The target is a glucuronosyltransferase from the root-knot nematode Meloidogyne enterolobii, possibly just one domain of the enzyme. The site spans a stretch of beta strand and the helices and loops around it, and the binder is a 68-residue miniprotein.

Target sequence: MSRLQVSYASSFSSPSVPVKYLSEKNENKYFLEKAKVKLFVTHGGQNSFNEILKAGVPMIVIPFFGDQLFNATIAEYLGIGLSIKPGDFIEKFQEAFNKIMDKRLLIRPSSYQKNAQEIAKTIKKLIEDKLTFSLTLLKRL

Starting binder: MKQLLLKEGIVRLFRDKNGDFYIAFYDDENDEPDPEDEDIPEPKGGFTEDEAIEYYEFIVDFAKKYNQ

A model of the two together, with the target as the first chain:
Amino acid sequence: MSRLQVSYASSFSSPSVPVKYLSEKNENKYFLEKAKVKLFVTHGGQNSFNEILKAGVPMIVIPFFGDQLFNATIAEYLGIGLSIKPGDFIEKFQEAFNKIMDKRLLIRPSSYQKNAQEIAKTIKKLIEDKLTFSLTLLKRL
Amino acid sequence: MKQLLLKEGIVRLFRDKNGDFYIAFYDDENDEPDPEDEDIPEPKGGFTEDEAIEYYEFIVDFAKKYNQ
């Protein structure tokens, strides 16, 4: 219990995926694989956050510092996730999980899942239309 | 790509090739993740390996209690 409540872990980031992100021939395979996942639990680092946005799946963000805190706020603002402070994780995870994934809602999409799918569809359309402005905003994440 | 470290029911613990740890809930316990097998970089931030495992174990126990 207490080990999960106190953490100042060192920083790290997900790998870059510019070829898969920008390539139409790999994009469908990527989204199909991610469609099997119903929820991500992540610290909210920029690269992981970008990958989850592209996957169209809700997230629970456990932010420690820096861009993780901002990404957690964005996830809540967009209605695609909830944040839990590391020190509150054990006490608040059940409520956050049930709000996103409620036992009855695993059979049908929640508002979180629907919102996440809409964000991913927008990203996919921008990649297909090769719109540099919107893609630049998302790729900086 | 990503490396599957632990699996229990629909819960998976992954490490990507930059050392980020994340946990995913799958739709079906028989769904197969992509395999990865090499060159795990040292973590630089976010979850340490020990923290990631403890988050994972708590989540697995939670999932067992609420999937009944």

All structures and effects on binding here are computed, and none has been tested experimentally. Each round makes swaps in the best design so far, called the parent.

## Round 1: P35T

P35T brings a large predicted gain and becomes the parent. The starting binder cannot be placed reliably on the target, while this one can. Thr35 sits in a loop and makes no lasting target contact, so the benefit may come from freeing the backbone of proline's constraint.

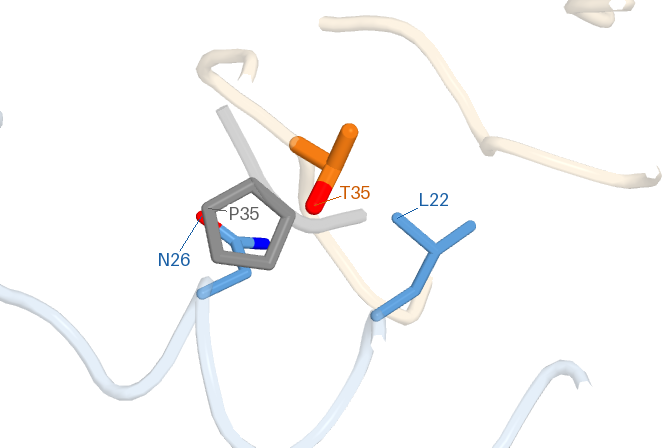
P35T near target Leu22 and Asn26, with the old binder laid onto the new pose, the old side chain gray, the new one orange and target residues blue. In every panel, a dashed line is a polar contact in that particular model; some don't hold up in repeat predictions, and the text doesn't count them.

## Round 2: D34E+Y66F

D34E+Y66F leaves the prediction essentially unchanged, so the parent stays. Loop position 34 has no regular partner either way. In the binder's helix, Phe66 meets target Phe97 and Lys103 as tyrosine did, adding a backbone hydrogen bond to Lys103. The hydroxyl appears dispensable.

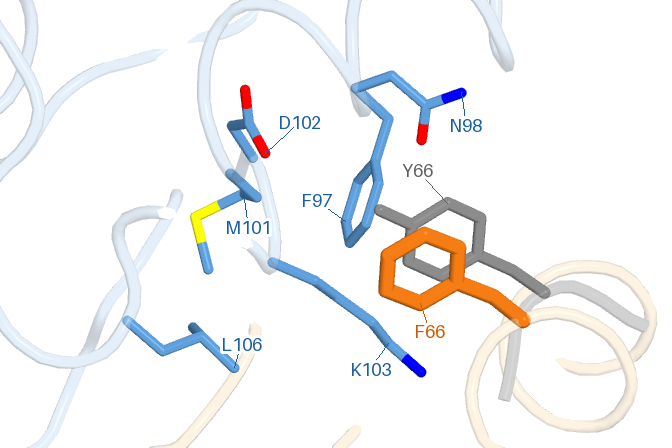
Y66F beside target Phe97, Lys103 and their neighbors.

## Round 3: E51L+E54V

The calculation strongly disfavors E51L+E54V. In the binder's helix, position 51 trades a salt bridge with target Arg3 for packing against Phe64, and position 54 loses target Leu4 and Tyr8. The binder also shifts. Losing the charge pair may matter, but neither swap is tested alone.

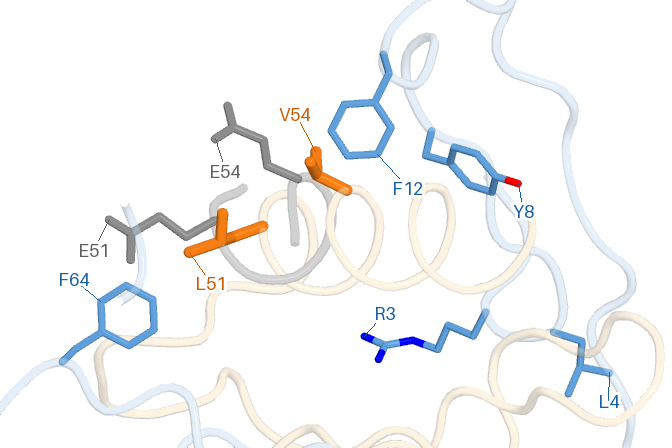
E51L+E54V with target Arg3, Leu4, Tyr8 and Phe64.

## Round 4: K2R

K2R is expected to hurt. Binder Lys2, in a loop, has no stable partner, whereas arginine forms a salt bridge with target Glu33 in a shifted pose. That attractive contact does not explain the loss.

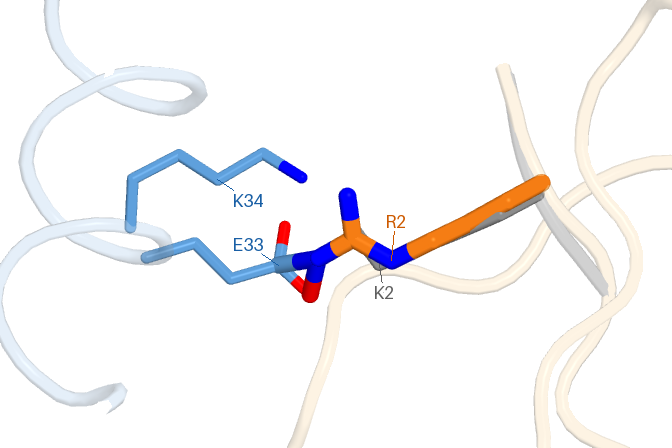
K2R near target Glu33 and Lys34, with the old binder overlaid on the new pose.

## Round 5: F25I+Y55I

F25I+Y55I is favored by the calculation and carries forward. On the binder's third strand, Ile25 keeps the backbone hydrogen bonds to target Lys38 and Leu39 and the packing against Leu39 and Phe97, but loses Phe93. In the helix, Ile55 keeps target Phe89 and loses Ile62.

The binder resettles, and its Gly45 gains a backbone hydrogen bond to target Gln68. Smaller hydrophobic side chains may let the surfaces fit together better.

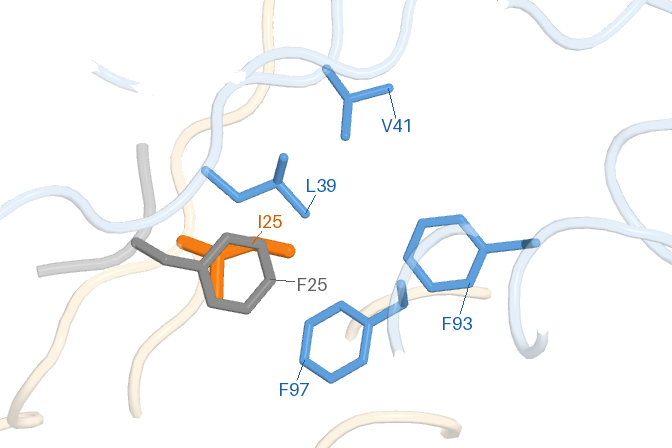
F25I among target Leu39, Val41, Phe93 and Phe97.

## Round 6: F47Y+E57F

F47Y+E57F produces a large predicted loss, leaving the binder's placement uncertain. The parent's loop residue Phe47 nestles among target Thr42, His43, Ile62 and Phe64, where an added hydroxyl may be hard to bury. Helix residue Glu57 has no regular target contact, though replacing it could also contribute.

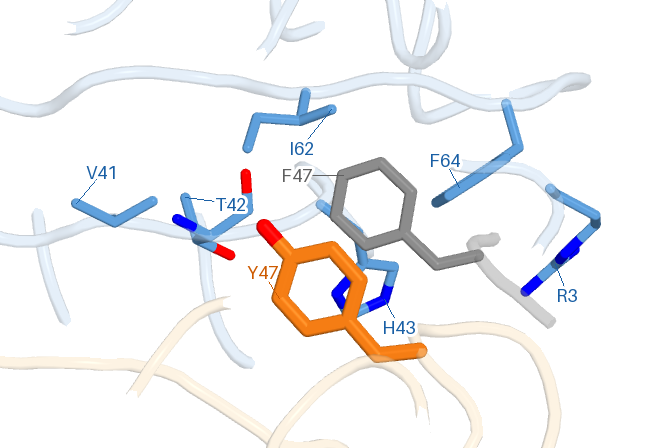
F47Y with target Thr42, His43, Ile62 and Phe64.

## Round 7: G46Q

G46Q is strongly disfavored. Binder Gly46 only grazes target His43, Phe64 and Gln68, yet with glutamine there is no reliable docking. This loop probably needs glycine's small size or its unusual backbone angles.

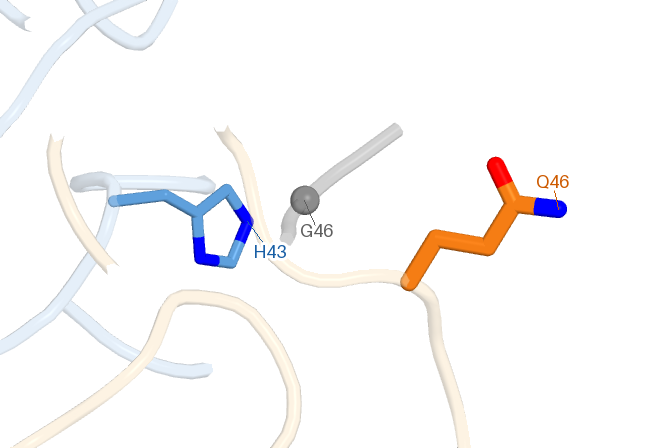
G46Q near target His43, with the variant laid onto the parent's pose.

## Round 8: Y26W+I53N

Y26W+I53N is expected to hurt badly, and no convincing complex emerges. Binder strand residue Tyr26 lies against target Lys36 and Val37, where tryptophan may be too bulky. Ile53 does not consistently touch the target, but asparagine there could destabilize the binder's helix.

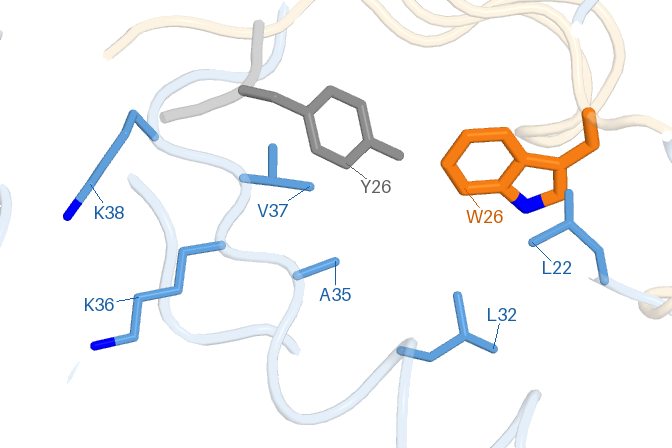
Y26W near target Lys36, Val37 and Lys38, superimposed on the parent's pose.

## Round 9: Y56L+F62L

With Y56L+F62L, the predicted loss is large and the binding position becomes unclear. Binder Phe62 rests on target Phe93, Gln94 and Phe97, a largely aromatic patch that leucine may cover poorly. Tyr56, in the same helix, lacks a steady target partner and might instead support the binder's fold.

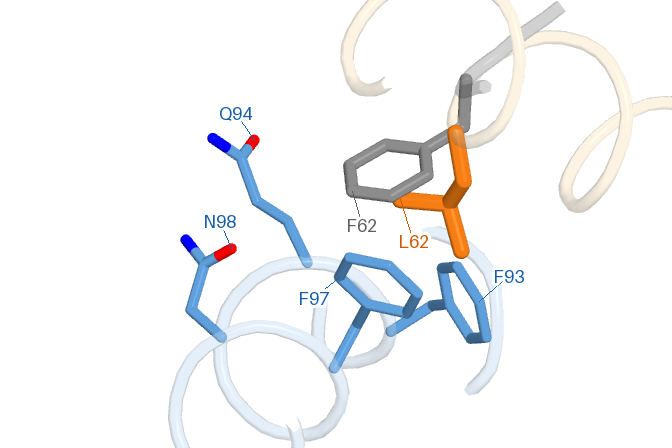
F62L by target Phe93, Gln94 and Phe97, placed in the parent's pose.

## Round 10: D50E+E51I

D50E+E51I is heavily disfavored. Helix position 50 still makes no lasting contact, while position 51 goes from brushing target Phe64 to packing against Tyr8. The binder moves, gaining contacts with target Tyr21 and Leu22 but losing its hydrogen bond to Gln68. The new arrangement apparently fits less well.

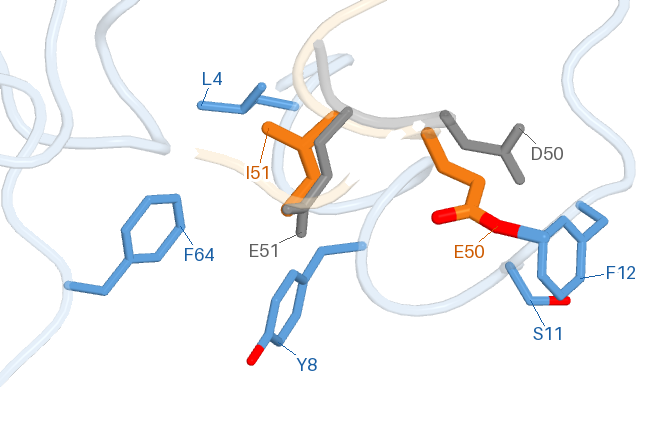
D50E+E51I near target Leu4, Tyr8 and Phe64, with the old binder overlaid on the new pose.

## Round 11: K2R

On the current parent, K2R makes little predicted difference and is not kept. Neither lysine nor arginine holds on to the target here. Compared with round 4, this shows how a swap's effect can depend on the rest of the design.

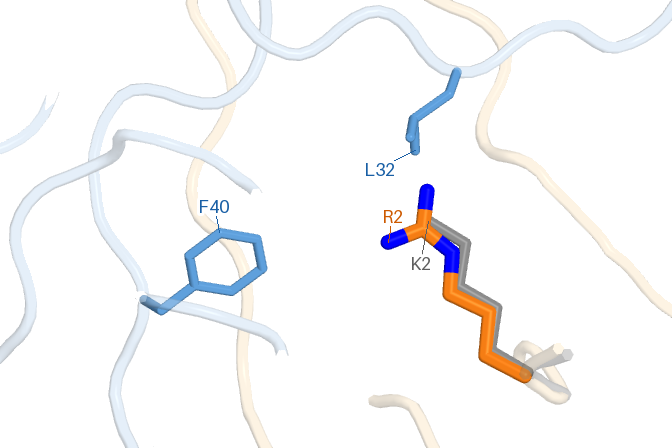
K2R with target Leu32 and Phe40, the old binder laid onto the new pose.

## Round 12: I55Y

The reversal I55Y gives a large predicted loss. Tyrosine regains target Ile62 alongside Phe89, but the binder shifts and loses contacts with target Asn47, Ser48 and Gln68. This isolates one swap from round 5: with Ile25 present, isoleucine is preferred at 55, perhaps because the larger ring displaces the binder.

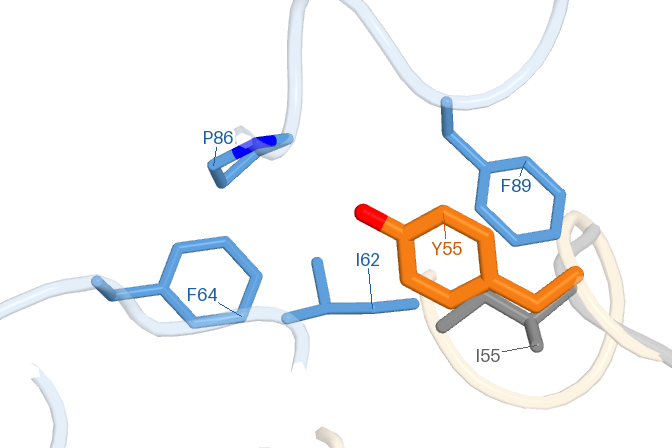
I55Y near target Ile62 and Phe89, with the old binder superimposed on the new pose.

## Round 13: N18H+N67L

N18H+N67L is expected to help and becomes the parent. Binder loop residue His18 touches target Asn47, as asparagine did. At the helix's end, Leu67 reaches target Phe97 where Asn67 had no stable contact, while binder Tyr66 lets go of that ring. Leucine against an aromatic surface is a plausible benefit, though either swap could be responsible.

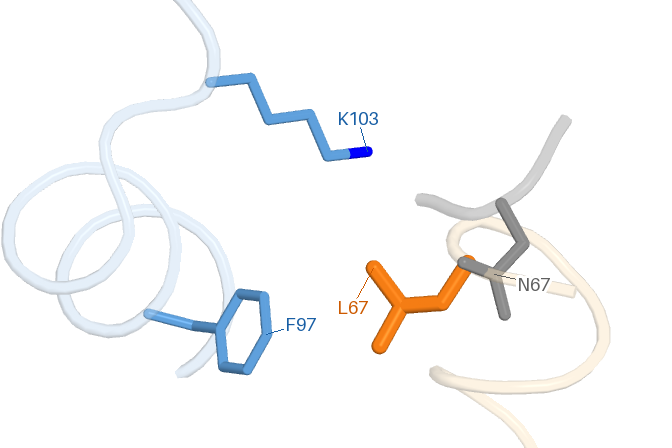
N67L beside target Phe97 and Lys103.

## Round 14: L4R+E8W

The calculation strongly disfavors L4R+E8W. In the binder's first strand, Leu4 sits against target Val19 and Leu22, hydrophobic packing that charged arginine gives up. Position 8 finds no consistent partner before or after. The shifted binder gains contacts elsewhere, including a salt bridge to target Lys38, but they evidently do not compensate.

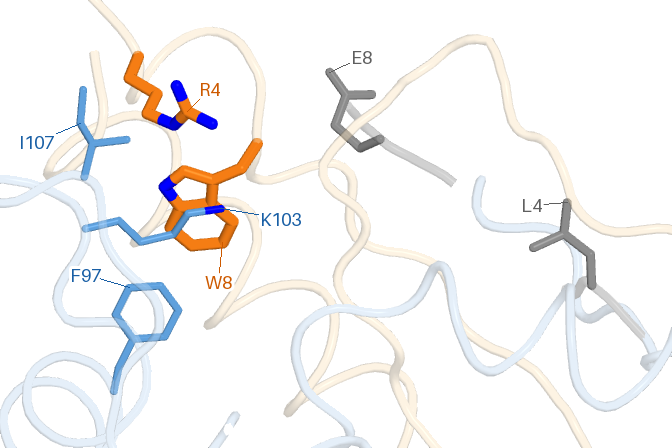
L4R+E8W with target Phe97, Lys103 and Ile107, the old binder overlaid on the new pose.

## Round 15: Y26R+E51K

Y26R+E51K is a predicted loss. Arg26 still lies against target Lys36 and Val37 but lacks tyrosine's hydrogen bond to Glu33. In this parent, Glu51 forms a salt bridge and a hydrogen bond with target Arg3 and touches Leu4, whereas Lys51 merely skims Phe64. Reversing the charge near an arginine may contribute.

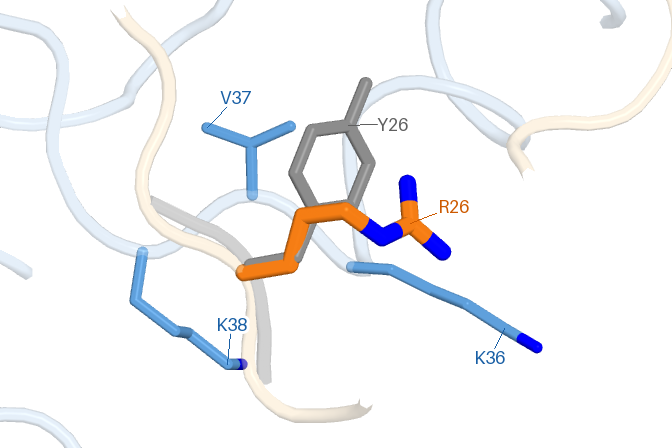
Y26R by target Lys36, Val37 and Lys38, with the old binder laid onto the new pose.

## Round 16: D20I+I59F

D20I+I59F is expected to hurt greatly, and the binder no longer docks dependably. Its helix residue Ile59 fits among target Val41, Phe89 and Phe93, where phenylalanine may be crowded. Its strand residue Asp20 touches target His43, which may prefer a polar neighbor.

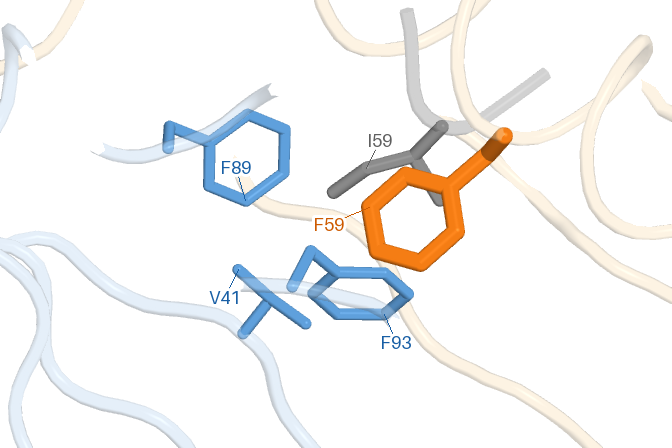
I59F among target Val41, Phe89 and Phe93.

## Round 17: D27E+I55L

D27E+I55L comes out about even in the calculation, so the parent stands. Binder loop residue Glu27 preserves the backbone hydrogen bond with target Lys36 and the packing against Lys38. Leu55 keeps target Phe89 and exchanges Leu4 for Val41 and Ile62. Touching Ile62 therefore seems unlikely to have been tyrosine's problem.

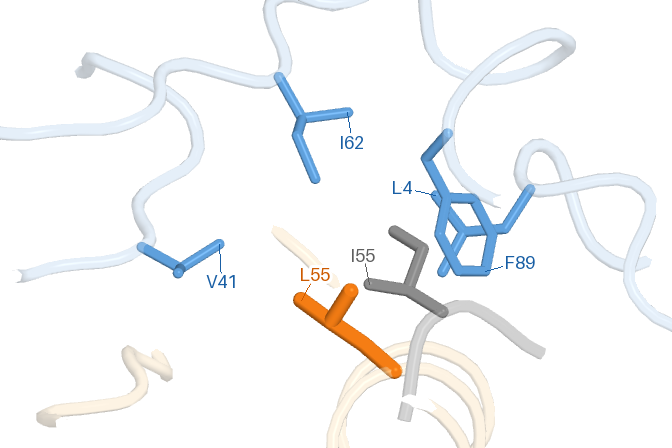
I55L with target Leu4, Val41, Ile62 and Phe89.

## The final design

The best design is the one from round 13, carrying P35T+F25I+Y55I+N18H+N67L. It is a large predicted gain over the start, with a confidently modeled interface.

Final binder: MKQLLLKEGIVRLFRDKHGDFYIAIYDDENDEPDTEDEDIPEPKGGFTEDEAIEIYEFIVDFAKKYLQ

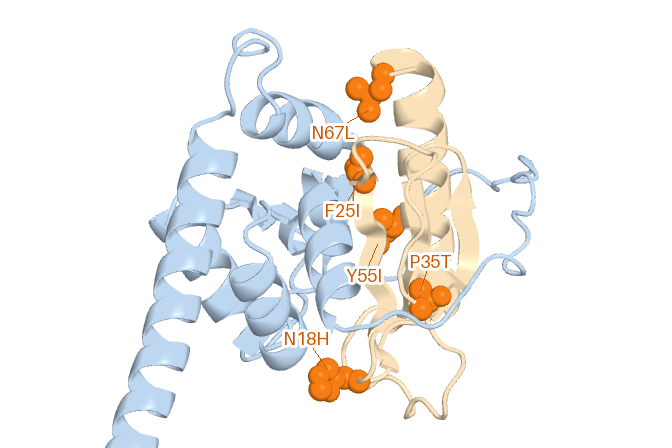
The final complex, with the target pale blue, the binder pale orange and side chains that differ from the start as orange spheres.

## What this target wants

The predictions favor a binder that pairs its backbone with the target's strand, using binder positions 23, 25 and 27 against target residues from Lys36 to Val41. Alongside, the binder's helix covers target Phe89, Phe93 and Phe97 with Ile55, Phe58, Ile59, Phe62 and Leu67. Size seems to matter: isoleucine or leucine suits position 55, while tyrosine is disfavored.

In the binder's loops, the calculation prefers threonine to proline at 35 and glycine to glutamine at 46. Paired swaps suggest, less firmly, keeping hydrophobic Leu4, phenylalanine at 47 and 62, isoleucine at 59, Tyr26 near target Glu33, and acidic Glu51 near target Arg3.

The predictions argue against adding bulk at already packed positions or removing that acidic charge. They also caution against judging a swap by one new contact, since the whole binder can shift and give up others.